# Mutating a nanobody against a KTSC domain-containing protein

The target was a KTSC domain-containing protein from Amygdalobacter: MYSLIGKEVHHINLGYGRIRSIKGAYIEVMFEGKAKYFQYPAAFLNLLTMTDSNGADYIRQVLRDYQLAQAKK

The starting nanobody, numbered sequentially: QVQLQESGGGLVQAGGSLRLSCKASGITLSYYATTWYRQAPGKERELVALIFGDNTKYTVDSVKGRFTISRDNVQNTVYLEMNNLKPEDTAVYYCNAEDQATGKEYWGQGTQVTVSS

Co-folded model of the target and the binder:
């Protein structure tokens, strides 16, 4: 099973960070020792990118399900 | 000139309720992630609750079911409704607004909440 915890992400302005935790609807990412919080998985639509190809594939699947759920609303 | 102004703090008996307000000027809070933090004497500042621009909300486990975060876009104000207050909730409460795209943050000056037994 793939885990996002400890994986690297790139933020459009803050640069590289590492995922410290995911708690339901939010993700905690450490940038230069400072914790930042983002909507999960929505932040991956426009703010965060996985740098690992397996992570990117995983998030692509998560985002597909998320966007389908949003479209039914 | 961006300004966040917290209000609504005070002295309350255990079991009581308070409603904190964070009114913004110079920015529109619906474009920001808005967070309430608190800091008790001798402790590090800790996350309490946050509300994102898309109205997604989170509260930490220690206050879940007792505290509710919300936003009024007309008043450009974020609220923290605190119920069933306990002495351990005593702290200075701070409002933070962050532009998640740029990382730019704004802080209020804080409001004191004191819960007596």
């Amino acid at each position: 099973m793939y885990s996002l915890i400890g994986k690297e992400v790139h933020h459009i302005n803050l640069g590289y960070g590492r995922i410290r935790s995911i708690k339901g609807a939010y993700i905690e990412v450490m940038f230069e020792g400072k914790a930042k919080y983002f909507q999960y998985p929505a932040a991956f639509l426009n703010l965060l990118t996985m740098t690992d190809s397996n992570g990117a594939d995983y998030i692509r699947q998560v985002l597909r399900d998320y966007q389908l759920a949003q479209a039914k609303k | 000139q961006v300004q966040l102004q917290e209000s609504g703090g005070g002295l309350v008996q255990a079991g009581g309720s308070l409603r904190l307000s964070c009114k913004a000027s110079g920015i529109t809070l619906s474009y920001y992630a808005t967070t309430w933090y608190r800091q008790a004497p001798g402790k590090e500042r800790e996350l309490v609750a946050l509300i994102f621009g898309d109205n997604t909300k989170y509260t930490v486990d220690s206050v879940k079911g007792r505290f509710t975060i919300s936003r009024d876009n007309v008043q450009n104000t974020v609220y923290l409704e605190m119920n069933n207050l306990k002495p351990e909730d005593t702290a200075v409460y701070y409002c933070n607004a962050e532009d998640q795209a740029t990382g730019k943050e704004y802080w209020g000056q804080g409001t004191q909440v004191t819960v007596s037994s």

All structures and binding outcomes here were computed, not measured.

## 1. T56L, Q100N, A101Q, G103R

This variant probably bound far less strongly than the starting design, which remained the incumbent. No reliable pose emerged. In the incumbent, Gln100 and Ala101 hydrogen-bonded to the target's His11, Asn13 and Tyr37, so disturbing this stretch of CDR3 may have been costly.

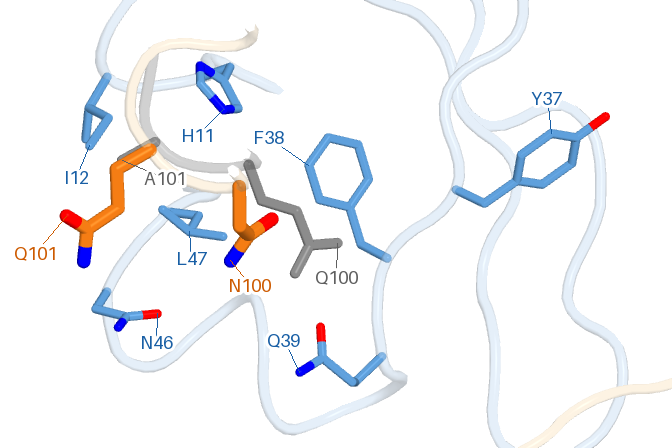
Q100N and A101Q overlaid on the incumbent's pose near target His11 and Phe38, with old side chains gray, new ones orange and target residues blue. Dashes in these pictures mark polar contacts in a single prediction; the text follows the consensus of the predictions, so the two can differ.

## 2. A33L

A33L was likely an improvement and became the incumbent. Ala33 in CDR1 had made no consistent contact, whereas leucine packed against the target's Tyr37. The longer hydrophobic side chain presumably filled space beside that ring.

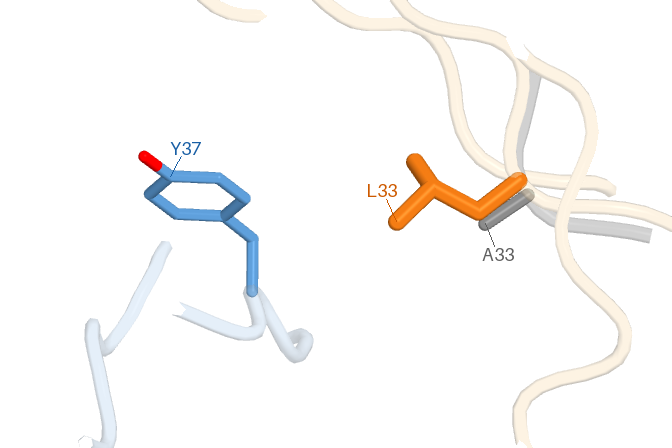
A33L beside target Tyr37.

## 3. L33P, F52I, Q100L, A101G

In this variant, the predicted interaction was greatly weakened, leaving no dependable pose. The mutations replaced Leu33, removed the Phe52 ring that lay against target Tyr26, Tyr37, Phe38 and Gln39, and made position 100 nonpolar. Any could have contributed.

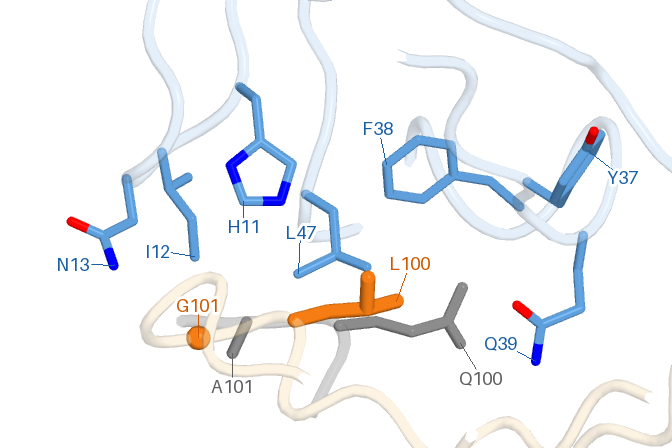
Q100L and A101G overlaid on the incumbent's pose near target His11, Asn13 and Phe38.

## 4. F52V

With F52V, modelled binding was sharply diminished. Valine in CDR2 still reached target Tyr26 and Gln39 but lost Tyr37 and Phe38. New contacts from binder Leu50 and Thr56 to Tyr26 did not compensate, suggesting that this aromatic patch needed the larger ring.

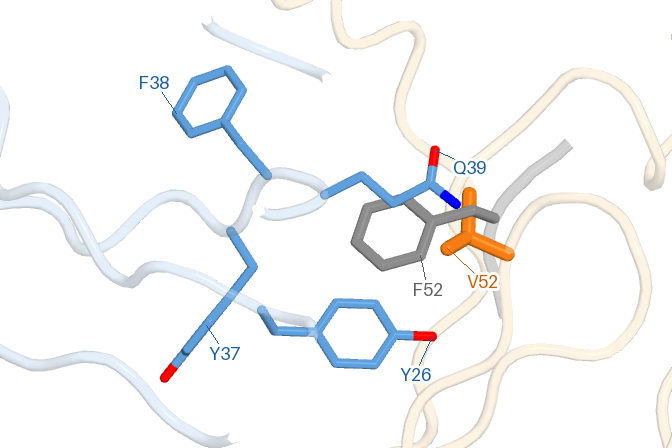
F52V among target Tyr26, Tyr37, Phe38 and Gln39.

## 5. L33M, F52L, Y58L

These mutations brought a large predicted loss of binding, with no trustworthy pose. Two CDR2 rings disappeared together: Phe52, and Tyr58, which had rested against target Lys23 and Tyr26. Leucine may have been a poor substitute for their broad, flat surfaces.

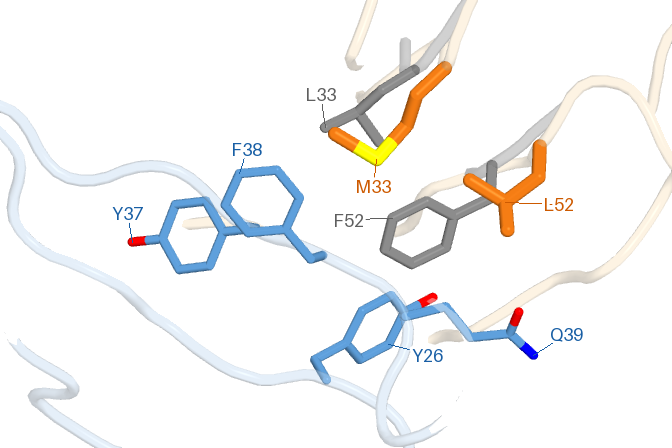
F52L and L33M near target Tyr26, Tyr37 and Phe38.

## 6. A101F

For A101F, computed binding was steady, and the incumbent stayed. Alanine had only grazed the target, while phenylalanine packed against target Ile12 and Leu47 and made a backbone hydrogen bond to Asn13. The added contacts brought no clear benefit.

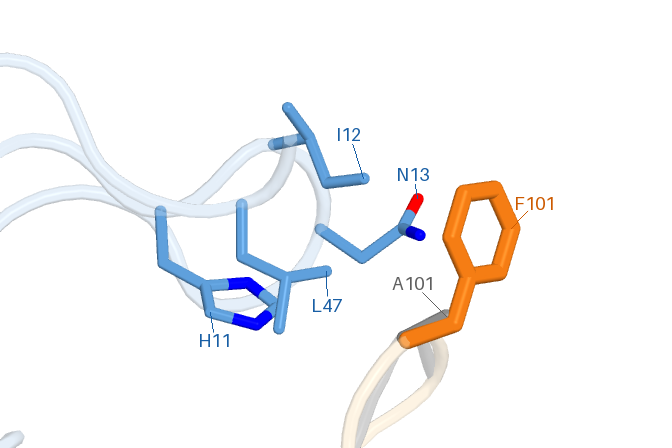
A101F beside target Ile12, Asn13 and Leu47.

## 7. T28I, Q100T, E105D

This variant probably bound about as strongly as the incumbent and was not kept. Thr100 retained the backbone hydrogen bond to target His11 and the packing on Phe38, but lost glutamine's bond to the Tyr37 backbone. The shorter Asp105 paired with target Lys36 but no longer Lys34. Position 28 stayed outside the interface.

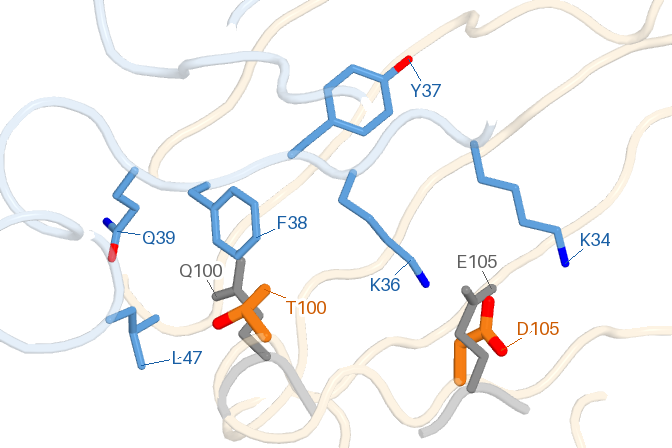
Q100T and E105D near target Lys34, Lys36 and Phe38.

## 8. L33M, Y58F, Q100S

This set was likely a wash and was dropped. Met33 still packed on target Tyr37, and Ser100 held His11 and Phe38. Phe58 kept target Lys23 and Tyr26, suggesting that the tyrosine hydroxyl was dispensable.

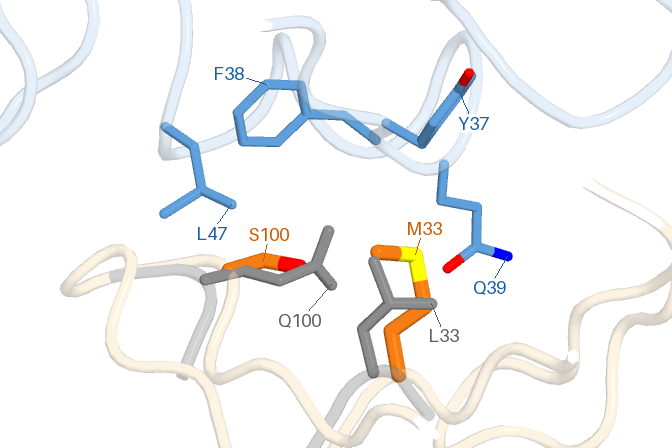
Q100S and L33M near target Tyr37 and Phe38.

## 9. D54S, T56I, Q100K, A101D

In this variant, the modelled interaction was much weaker, and no convincing pose was found. Lys100 and Asp101 would have put charges near the target's hydrophobic Phe38, Ile12 and Leu47. That was a plausible penalty, though the two CDR2 mutations could also have mattered.

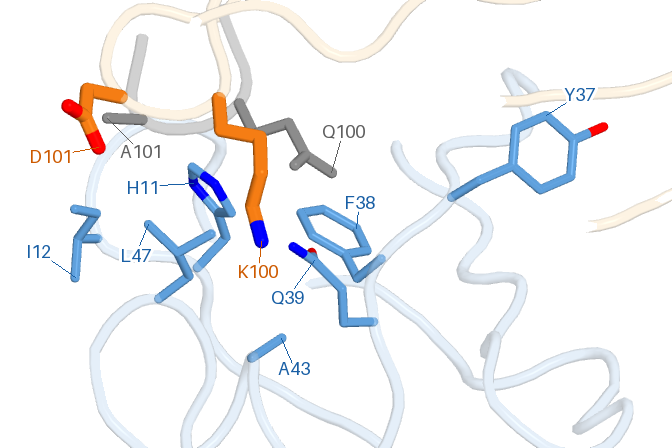
Q100K and A101D overlaid on the incumbent's pose near target Ile12, Phe38 and Leu47.

## 10. L33Y, Y58I, A101L, T102S

With these mutations, predicted binding was greatly diminished. Leu101 packed on target Ile12 and Leu47, but Tyr33 only brushed Tyr37, Ile58 left Lys23, and Ser102 lost a backbone bond to Asn13. Binder Phe52 also lost its packing on target Tyr26 and Tyr37, perhaps crowded by the bulkier residue 33.

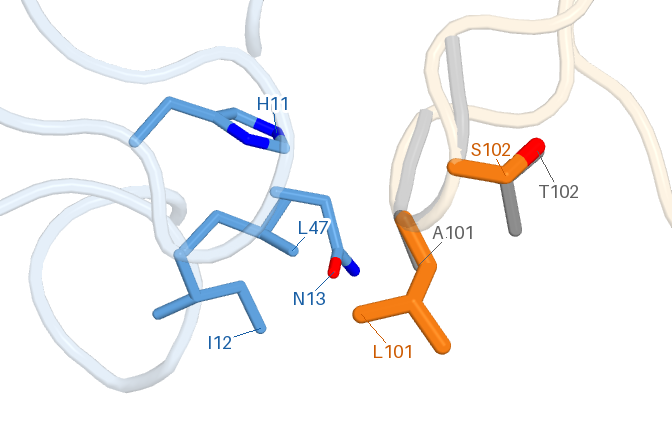
A101L and T102S near target Ile12, Asn13 and Leu47.

## 11. L33F, Y58W, E98M, E105L

The expected result was a large loss of binding, and no pose was credible. Binder Glu98 and Glu105 had formed salt bridges with target Lys36, and Glu105 also with Lys34. Removing both charges may have hurt, as may the larger side chains at 33 and 58.

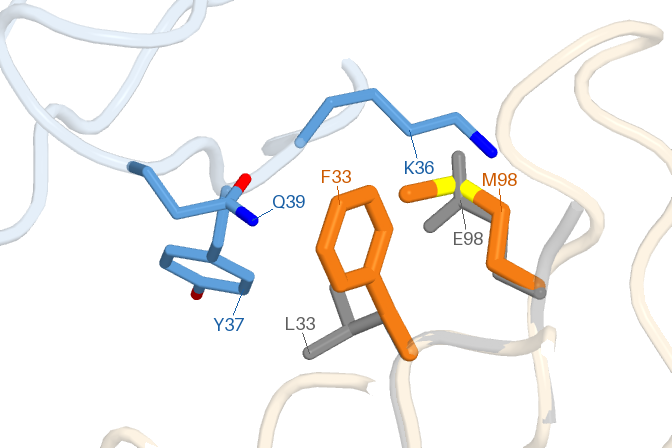
E98M and L33F overlaid on the incumbent's pose near target Lys36 and Tyr37.

## 12. F52S, Y58N, A101Y

For this variant, predicted binding was lower. Ser52 exchanged the ring's packing for a hydrogen bond to target Gln39, and Asn58 kept Tyr26 but lost Lys23. Tyr101 packed on target Ile12 and Leu47. The contacts did not explain why this loss was milder than that of F52V.

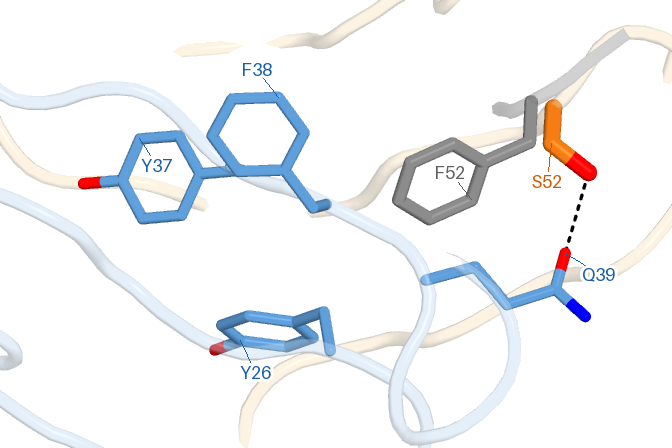
F52S near target Tyr26, Tyr37 and Gln39.

## 13. T56Y, Q100A, A101Q

This variant probably bound much less strongly, and its pose was unresolved. Alanine removed the polar side chain at 100, while glutamine brought an amide near target Ile12 and Leu47. Neither could be separated from the added bulk at 56.

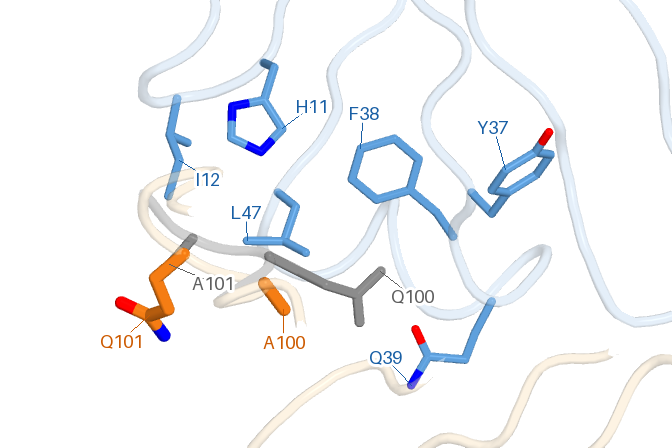
Q100A and A101Q overlaid on the incumbent's pose near target His11, Ile12 and Phe38.

## 14. T56P, Q100T, A101F, E105D

This combination was likely an improvement and became the incumbent. Thr56 had barely met target Ala25, whereas Pro56 packed on it and made a backbone hydrogen bond to Tyr26. Thr100, Phe101 and Asp105 repeated their contacts from variants 6 and 7.

The binder's Leu33 and Leu50 gained target Tyr26, and its framework Leu47 gained Lys23. Meanwhile, binder Phe52 lost Tyr37 and Phe38, and Glu98 lost its salt bridge. Proline, the only previously untried mutation, may have stiffened CDR2, but its effect was never isolated.

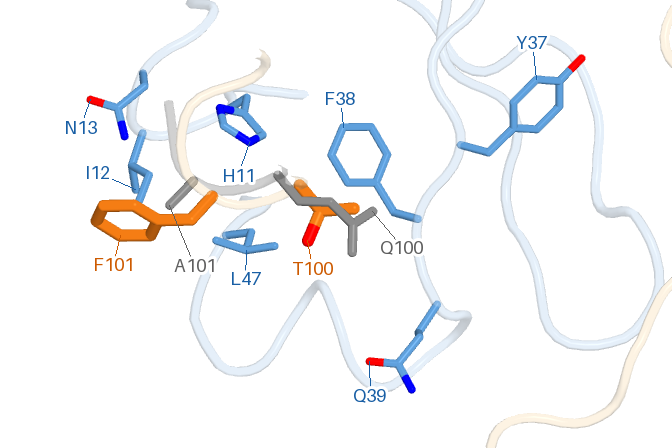
Q100T and A101F near target His11, Ile12, Phe38 and Leu47.

## 15. L33Y, L50I, Y58M, F101L

In this variant, the computed interaction was severely weakened. Ile50 and Leu101 kept their predecessors' contacts, but Tyr33 moved from target Tyr37 toward Gln39, and Met58 lost Lys23. As in variant 10, tyrosine at 33 coincided with binder Phe52 losing target Tyr26, again suggesting crowding.

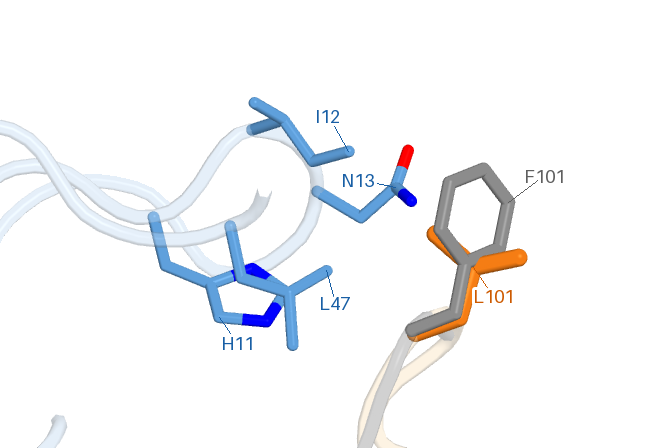
F101L beside target Ile12, Asn13 and Leu47.

## 16. N55T, K57P, E98D

With these mutations, predicted binding was enhanced, and the variant became the incumbent. Asn55 had hydrogen-bonded to the target's Ala25 backbone. Thr55 instead bonded to Gln39 and, through the backbone, to Tyr26. Asp98 restored the salt bridge to target Lys36. Pro57, like the lysine before it, hardly touched the target, but may have restrained the loop. The credit could not be divided.

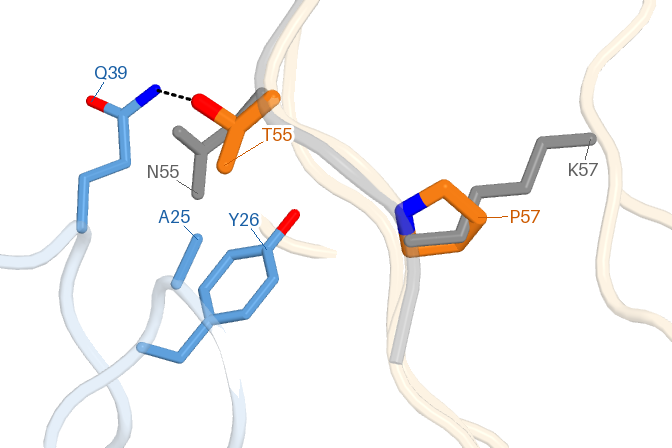
N55T and K57P near target Ala25, Tyr26 and Gln39.

## 17. D105W

D105W produced no clear change in predicted binding and was not kept. Tryptophan traded the salt bridge with target Lys36 for packing on Lys34 and Lys36. Lysine's long hydrocarbon stem can support a ring, and binder Asp98 still offered a negative charge.

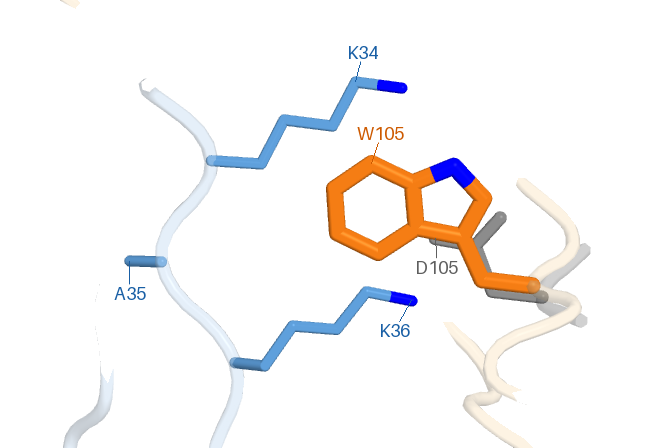
D105W beside target Lys34 and Lys36.

## 18. T28I, Y31D, F101L

For this variant, modelled binding was steady, so the incumbent stayed. Positions 28 and 31 in CDR1 made no lasting contact before or after. Leu101 matched phenylalanine's contacts with target Ile12, Asn13 and Leu47, suggesting that a ring was unnecessary there.

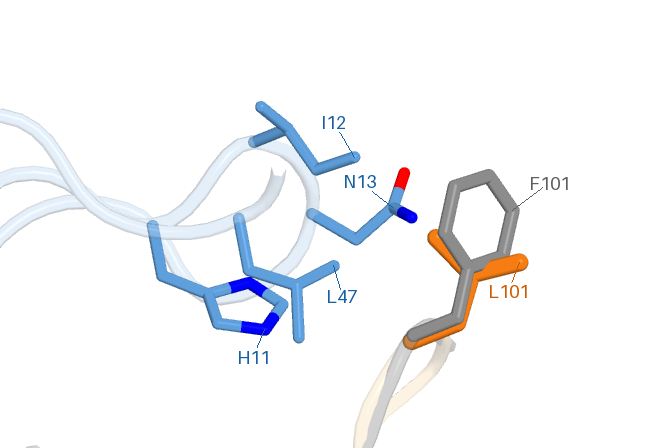
F101L near target Ile12, Asn13 and Leu47.

## The final design and the target's preferences

Variant 16 was the best overall, carrying A33L, N55T, T56P, K57P, E98D, Q100T, A101F and E105D. It had a confidently modelled interface and was predicted to bind far better than the starting design.

Its sequence: QVQLQESGGGLVQAGGSLRLSCKASGITLSYYLTTWYRQAPGKERELVALIFGDTPPYTVDSVKGRFTISRDNVQNTVYLEMNNLKPEDTAVYYCNADDTFTGKDYWGQGTQVTVSS

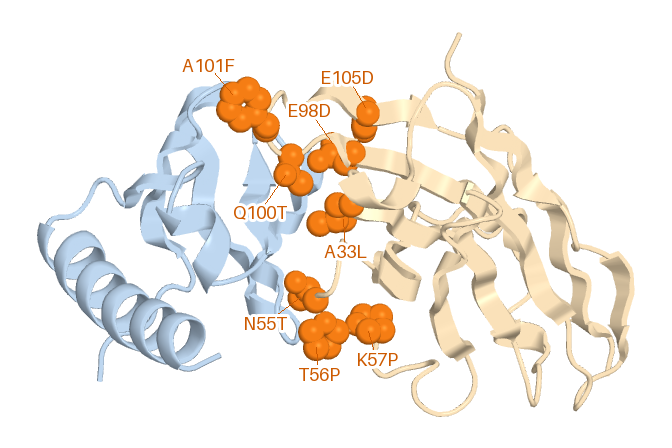
The final complex, with the target pale blue, the binder pale orange and mutated side chains as orange spheres.

The predictions favored covering the target's Tyr26 and Tyr37 with binder leucines at 33, 47 and 50, alongside Phe52 and an aromatic residue at 58. Backbone hydrogen bonds to Tyr26 came from binder Phe52, Thr55 and Pro56, with Thr55 also bonding to Gln39.

In CDR3, they favored glutamine, threonine or serine at 100, against target His11 and Phe38, although polarity alone did not ensure success: the Asn100 variant fared badly. Phenylalanine or leucine at 101 suited target Ile12 and Leu47. Target Lys36 was well served by an acid at 98, while 105 accepted either an acid or tryptophan.

The clearest change to avoid was shrinking Phe52. Judging only from combined mutations, the predictions also disfavored rings at 33, nonaromatic residues at 58, charges at 100 and 101, and removing both acids facing the target's lysines.